# Designing a minibinder against a SPOR domain-containing protein

The target is a SPOR domain-containing protein from Gammaproteobacteria.

Target sequence: MNRANETEVRWLSFRLRNGQSIGPEKLRAAWEQAAETRRCAVRREVLPGGLAVYSLYGPGFLISPQKAEESIRAFLIKEGYLFTMTHVVGKERSPT

Starting binder: SRGLRRLRRELYNFLRREIGLSERDANNAVSEIMGLLRDPSLTNEDVLEMAGAVFRHKAAEKKPTLKEQSIFSKIMVEMVKEARG

Predicted complex (target, then binder):
């Protein structure tokens, strides 16, 4: 049985309004605080048509994924971002 | 134990009622998770992460919300405490 060595799960994805972007270090720090773990990664992907999607990765178990989402929403709002949040349940993959 | 049987039933009902898994899939998921709880070679963190993988695999088509994921996490923390200390 293949027990994945992958400890990173994509927990949240969001898009920003045109013209907005977030630096990866700032976003990762906010996500680490929201998920209450340092086992975090963030990724920015550009979809066909140029639309950027941000994805937040964490370990395979979070104590409160809902609270973590609420914290990220609060961060984005406080920092003045306009965003569309997507809830993604997926198999984990280490960003490499 | 009596507490663990209650939590096992709570997990089954959650998977059936809240997530909407079939009786077969819910029973299979509960059985897999009970096996993890009984495995002495796993740490509590391993059990939690592997149980998370079981849930995501079994519930993939249902696309559980983060609220539902949080309910699952709460049940699992209680089950680990009850079964493993």
């Amino acid at each position: 049985m293949n027990r994945a060595n992958e400890t990173e799960v994509r927990w949240l994805s969001f898009r920003l309004r045109n013209g907005q972007s977030i630096g990866p270090e700032k976003l990762r720090a906010a996500w680490e605080q929201a998920a209450e773990t340092r086992r975090c990664a963030v990724r920015r992907e550009v979809l066909p048509g140029g639309l950027a999607v941000y994805s937040l990765y964490g370990p395979g178990f979070l104590i409160s994924p809902q609270k973590a989402e609420e914290s990220i929403r609060a961060f984005l709002i406080k920092e003045g971002y306009l965003f569309t949040m997507t809830h993604v349940v997926g198999k984990e993959r280490s960003p490499t | 134990s009596r507490g663990l049987r209650r939590l096992r039933r709570e997990l089954y009902n959650f998977l059936r009622r809240e997530i909407g898994l079939s009786e077969r899939d819910a029973n299979n998921a509960v059985s897999e998770i009970m096996g993890l709880l009984r495995d002495p070679s796993l740490t509590n963190e391993d059990v939690l992460e592997m149980a998370g993988a079981v849930f995501r695999h079994k519930a993939a088509e249902k696309k559980p919300t983060l609220k539902e994921q949080s309910i699952f996490s709460k049940i699992m923390v209680e089950m680990v405490k009850e079964a493993r200390g």

Every structure and binding outcome here is computed, and none is measured.

## Trial 1: E49L and K67S

Do E49L and K67S make the binder bind better? Result: No, predicted binding stays about the same, so the starting binder remains the working design.

In binder helix 3, E49 forms a salt bridge with target R39, whereas leucine only grazes that area. In helix 4, position 67 trades packing against target Q66 for a hydrogen bond. New packing elsewhere, including binder F72 against target F61, may offset the lost bridge.

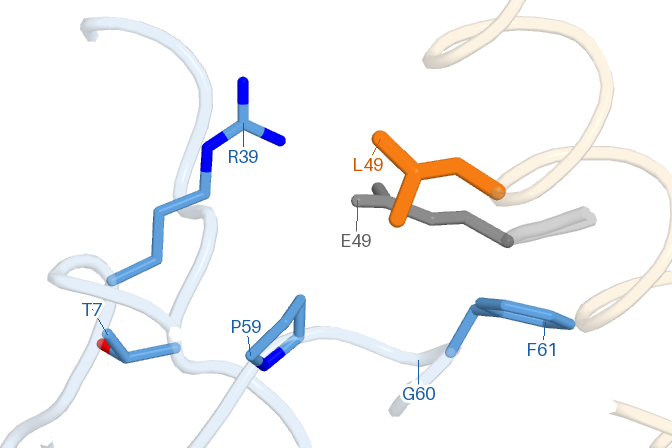
E49L near target R39, P59 and F61, with the old side chain gray, the new one orange and target residues blue. Only one of the repeated predictions is pictured each time, with dashes for its possible hydrogen bonds; the text follows the consensus of the predictions, so the two can differ.

## Trial 2: S70T and V77I

Up, down or flat: how do S70T and V77I affect binding? Result: Up, by prediction, and both enter the working design.

Both sit in helix 4. Threonine keeps serine's hydrogen bond to the backbone of target Q66 and adds packing against target S64. Isoleucine, like valine, rests on target F61, while binder S73 loses contact with target I63. Each edit adds one carbon and may fill space better, but their contributions cannot be separated.

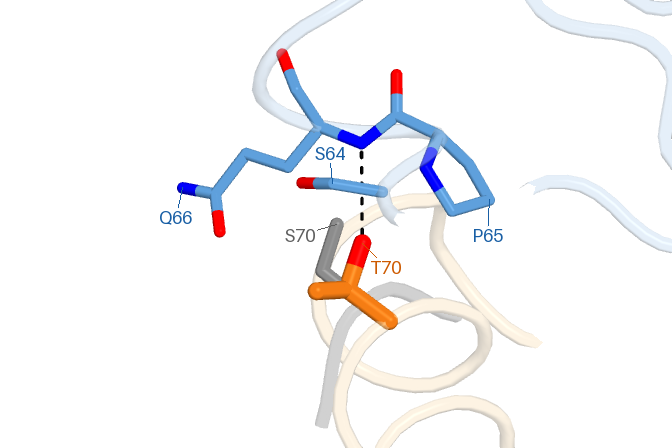
S70T beside target S64, P65 and Q66.

## Trial 3: R8E and D46E

Should R8E with D46E count as a gain-of-binding variant? Result: No, it loses heavily in predicted binding and is dropped.

Neither R8 in helix 1 nor D46 in helix 3 steadily touches the target, yet the variant has no reliably modelled binding position. The contacts do not explain why.

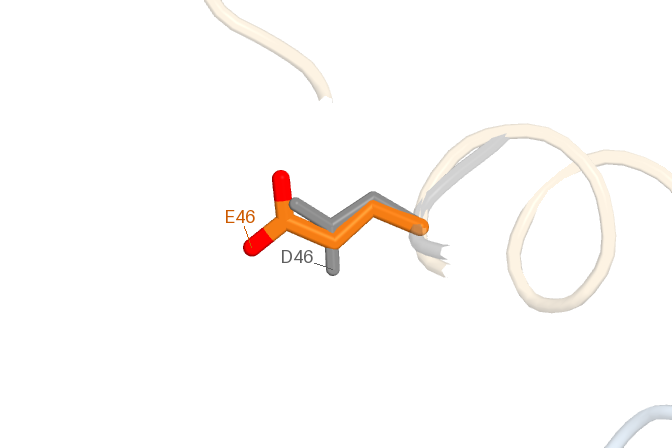
D46E overlaid on the earlier pose, with no target residue close enough to draw.

## Trial 4: Q69W

With Q69W, would the binder lose its grip? Result: Yes, its predicted grip loosens sharply, so Q69 stays.

This helix 4 glutamine lies against target W11, P65 and V89. Tryptophan might seem suited to such a nonpolar patch, but the modelled complex becomes uncertain. Its fused rings may be too large or awkwardly shaped for the space.

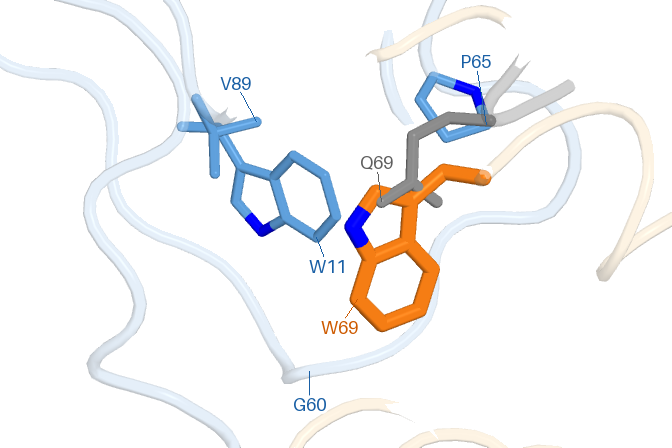
Q69W among target W11, G60, P65 and V89.

## Trial 5: E49V and S73M

Do E49V and S73M improve binding? Result: No, predicted binding is far worse, and neither is kept.

The edits remove the acid that pairs with target R39 and a helix 4 serine that touches target F61 and hydrogen-bonds to the backbone of target L62. The variant cannot be placed confidently. Since trial 1 tolerates losing the acid, suspicion falls on methionine, which is bulkier than serine and lacks its hydroxyl.

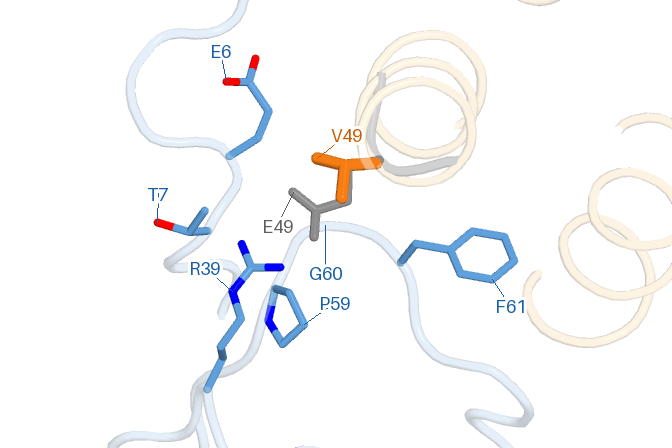
E49V overlaid on the earlier pose, near target R39, P59 and F61.

## Trial 6: Q69K and T70S

Do Q69K and T70S send binding up, down or nowhere? Result: Far down in the prediction, and the working design stands.

No dependable complex emerges. Lysine would bring a charge to target W11, P65 and V89, while serine lacks the methyl of T70, which contacts target S64. The starting binder accommodates S70, making lysine the likelier cause.

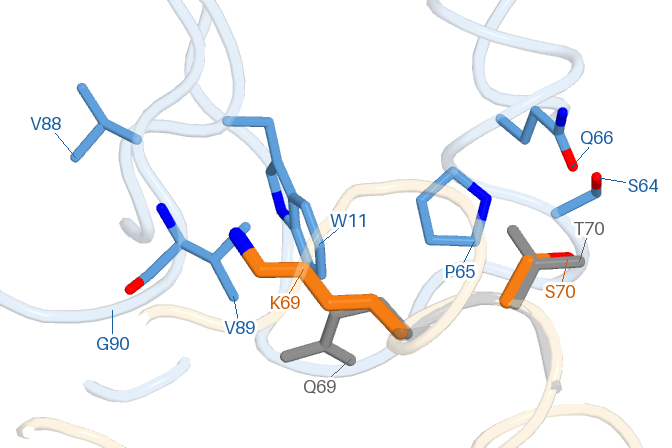
Q69K and T70S overlaid on the earlier pose, near target W11, S64, P65, Q66 and V89.

## Trial 7: M50F and T70L

Is M50F with T70L a gain for binding? Result: No, it is a large predicted loss, and both are discarded.

M50 in helix 3 has no steady target contact, whereas T70 hydrogen-bonds to the backbone of target Q66. Leucine's side chain cannot make that bond, which may explain the loss, although the variant's placement is uncertain and M50F could contribute.

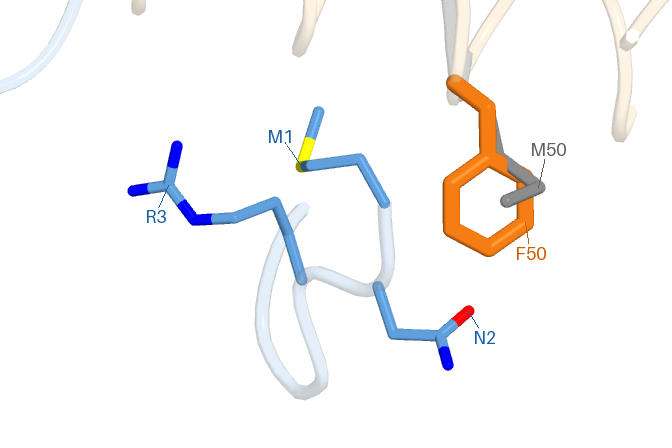
M50F overlaid on the earlier pose, near target M1, N2 and R3.

## Trial 8: T70D and S73V

Would T70D and S73V loosen the binder's hold? Result: Yes, its predicted hold is far weaker, so T70 and S73 remain.

These edits remove the hydroxyls at both positions that bond to the backbone of target Q66 and L62, and no convincing arrangement is found. A charged aspartate and a branched, nonpolar valine may be poor partners for this target loop.

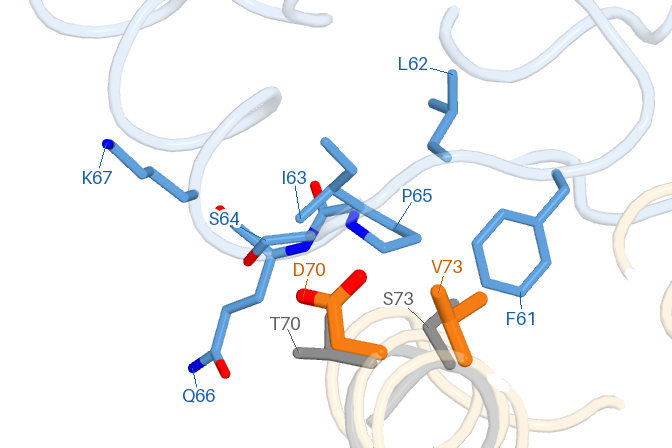
T70D and S73V overlaid on the earlier pose, along target F61 through K67.

## Trial 9: E32K and M50K

Does the binder bind better with E32K and M50K? Result: Yes, predicted binding goes up, and both join the working design.

Position 32 in helix 2 and position 50 in helix 3 make no steady target contact before or after. The binder becomes more positive, but direct contacts do not account for the gain.

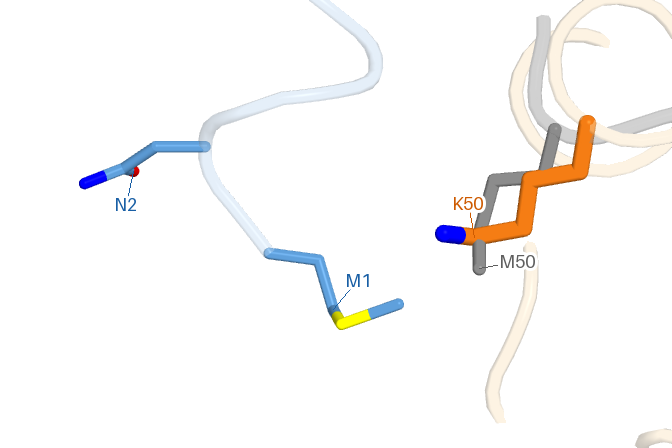
M50K near target M1 and N2.

## Trial 10: E49F

Up, down or flat: what does E49F do to binding? Result: Flat, as modelled, and E49 stays.

Phenylalanine gives up the salt bridge with target R39 and instead lies against target R39, P59 and F61. The ring's packing appears to repay the lost charge pair, with nothing to spare.

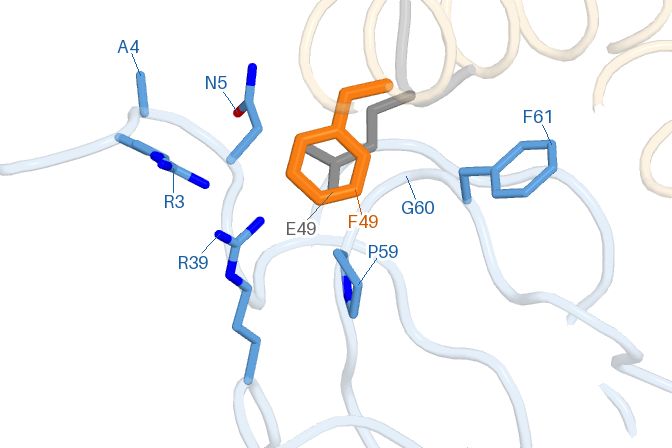
E49F beside target R39, P59 and F61.

## Trial 11: E49A and L66Q

Should we call E49A with L66Q a gain-of-binding variant? Result: No, predicted binding falls steeply, and the pair is set aside.

L66 in helix 4 nestles against target W11, P65 and E69. Glutamine makes that position polar, while alanine at 49 cannot pair with target R39. Either could hurt, and the resulting complex is too uncertain to tell us which.

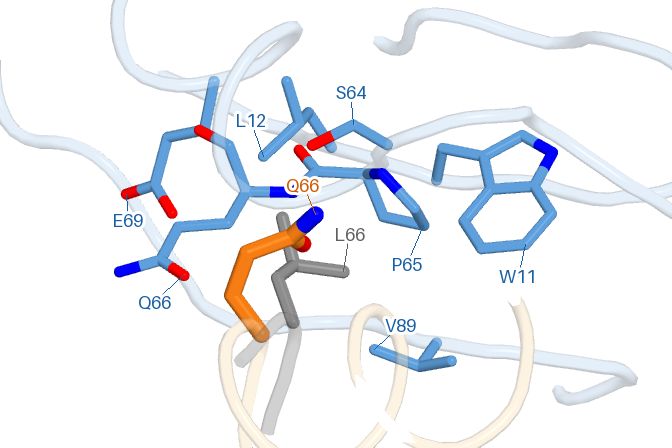
L66Q overlaid on the earlier pose, near target W11, L12, P65 and E69.

## Trial 12: R56V and P64R

Would R56V and P64R cost the binder some grip? Result: Yes, its modelled grip loosens, and neither is carried forward.

From helix 3, R56 reaches target V9, G60 and G90 and hydrogen-bonds to the G60 backbone. The shorter valine retains only the V9 contact. In the binder's loop, P64 just brushes target V89, whereas arginine bonds to its backbone. That new bond apparently does not cover the cost of the pair.

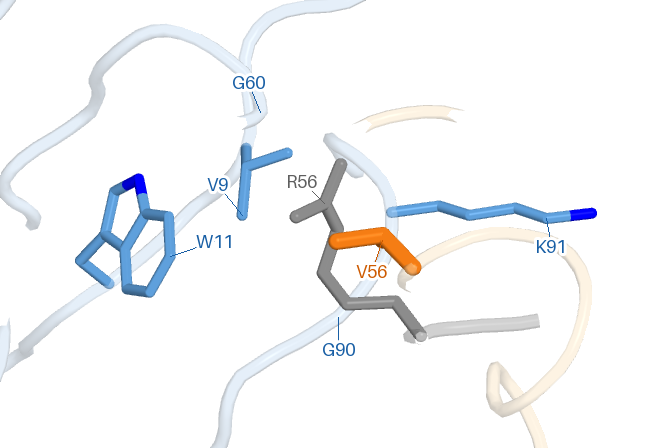
R56V near target V9, W11, G60 and G90.

## Trial 13: Q69Y

Does Q69Y make the binder bind better? Result: Yes, predicted binding rises, and Y69 enters the working design.

Tyrosine touches the same target residues as glutamine: W11, P65 and V89. Its flat ring probably covers this nonpolar patch more fully, without the bulk of the tryptophan in trial 4. Because the edit comes alone, the gain belongs to it.

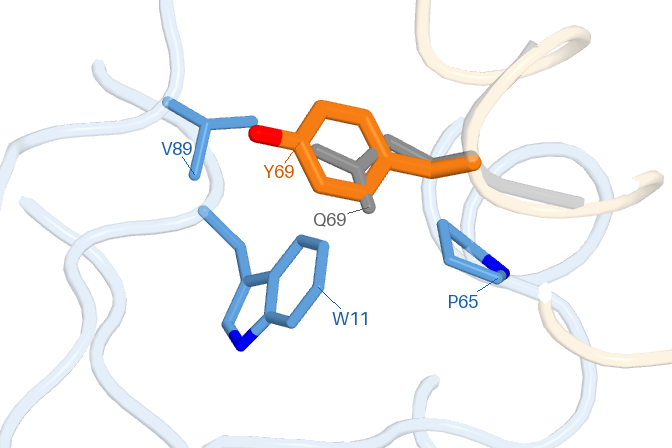
Q69Y among target W11, P65 and V89.

## Trial 14: E49A and A60E

With E49A and A60E, is binding up, down or flat? Result: Sharply down in the prediction, so both are dropped.

Alanine at 49 loses the bridge to target R39 and scarcely reaches target F61. Further along helix 3, E60 makes a new contact with target K91. Binder T70 gains contact with target P65, but R56 loses its packing and hydrogen bond at target G60, and K67 leaves target Q66. The damage may therefore extend beyond the edited sites.

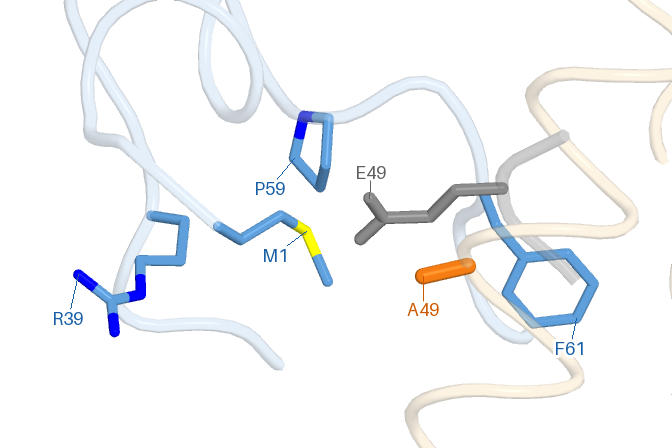
E49A near target R39, P59 and F61.

## Trial 15: A53R and S73V

Do A53R and S73V amount to a gain in binding? Result: No, they bring a large predicted loss, and the working design is unchanged.

Arginine at the previously unengaged position 53, in helix 3, forms a salt bridge with target E8. Valine touches target F61, I63 and P65 but loses serine's bond to the target L62 backbone. Binder T70 also parts from target S64, and M76 from target F61. The new contacts seem poor compensation for those lost.

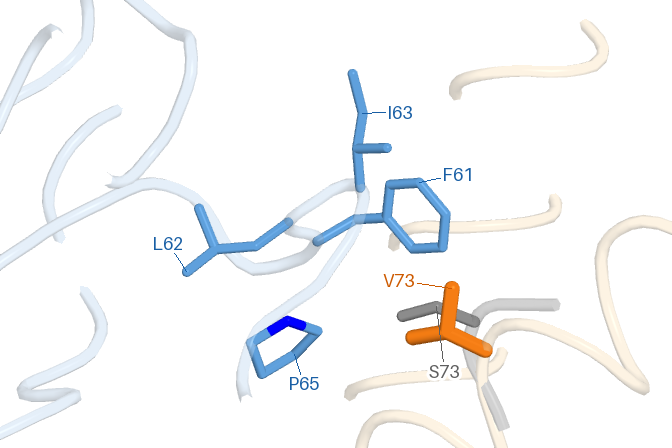
S73V beside target F61, L62, I63 and P65.

## Trial 16: Y69L

Would Y69L weaken the binder's grip? Result: Yes, its predicted grip loosens, so Y69 stays.

Leucine keeps contact with target P65 but loses target W11 and V89, although binder L66 picks up target Q66 and V88. Being nonpolar seems insufficient at 69, where tyrosine's reach and shape probably matter.

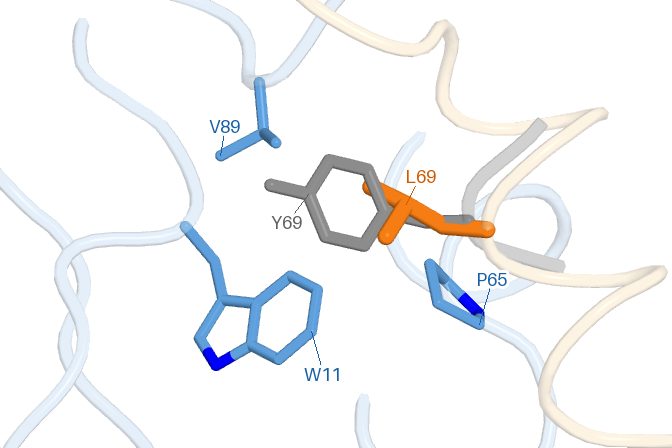
Y69L near target W11, P65 and V89.

## Trial 17: L36I and K67R

Do L36I and K67R help binding? Result: No, predicted binding is about the same, and neither is adopted.

Position 36 in helix 2 has no steady target contact with either side chain. At 67, arginine leans on target Q66 as lysine does, consistent with one long, positive side chain standing in for another.

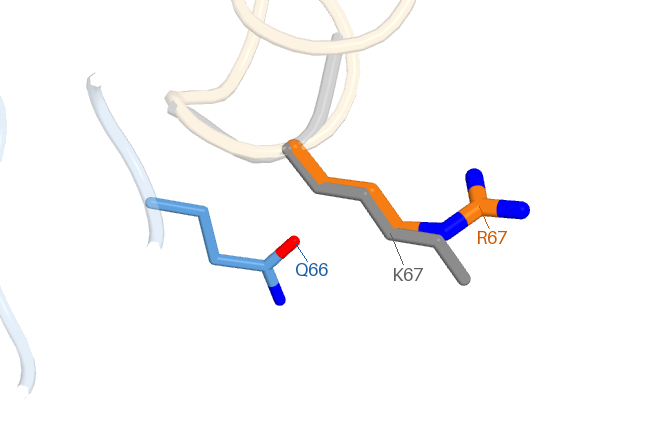
K67R beside target Q66.

## Trial 18: A53S and H57F

Up, down or flat: where do A53S and H57F take binding? Result: Down, by prediction, and both are left out.

Neither helix 3 position steadily contacts the target before or after. Binder L66 gains a contact with target V88, which leaves the decline unexplained.

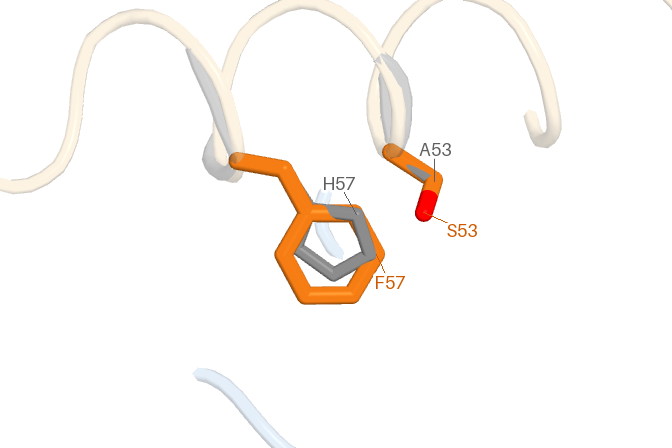
A53S and H57F, with the old binder overlaid on the new pose and no target residue close enough to draw.

## The final design

The best design carries E32K, M50K, Q69Y, S70T and V77I. It is predicted to bind far better than the start, with a confidently modelled interface.

Final sequence: SRGLRRLRRELYNFLRREIGLSERDANNAVSKIMGLLRDPSLTNEDVLEKAGAVFRHKAAEKKPTLKEYTIFSKIMIEMVKEARG

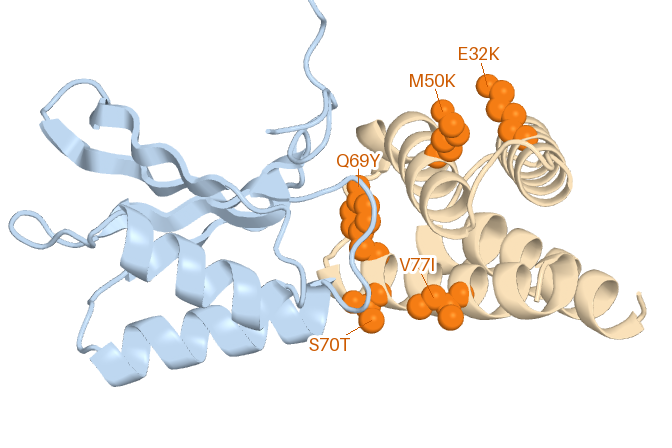
The final complex, with the target pale blue, the binder pale orange and side chains that differ from the start as orange spheres.

## What does this target want from a binder?

The predictions favor a helix laid along the target loop around F61 to S64, with small hydroxyl side chains bonding to the backbone: binder T70 to target Q66, and binder S73 to target L62. Every variant lacking either hydroxyl fares far worse, though each carries two edits.

Around these bonds, they favor well-fitted packing. Binder L48, M76 and I77 gather on target F61, while L66 and Y69 cover target W11 and P65. The clearest evidence is at 69, where tyrosine beats glutamine and leucine, and where tryptophan, and probably lysine, should be avoided.

In helix 3, they favor keeping the long R56, which in the final model bonds to the target G60 backbone and pairs with target E8. Binder E45 and E49 pair with target R39. Phenylalanine serves about equally at 49, but alanine and valine there appear only in pairs with much weaker predicted binding. Position 67 seems tolerant, and lysines at 32 and 50 help together for unclear reasons. Above all, the predictions favor adding packing while preserving the hydrogen bonds to the target's backbone.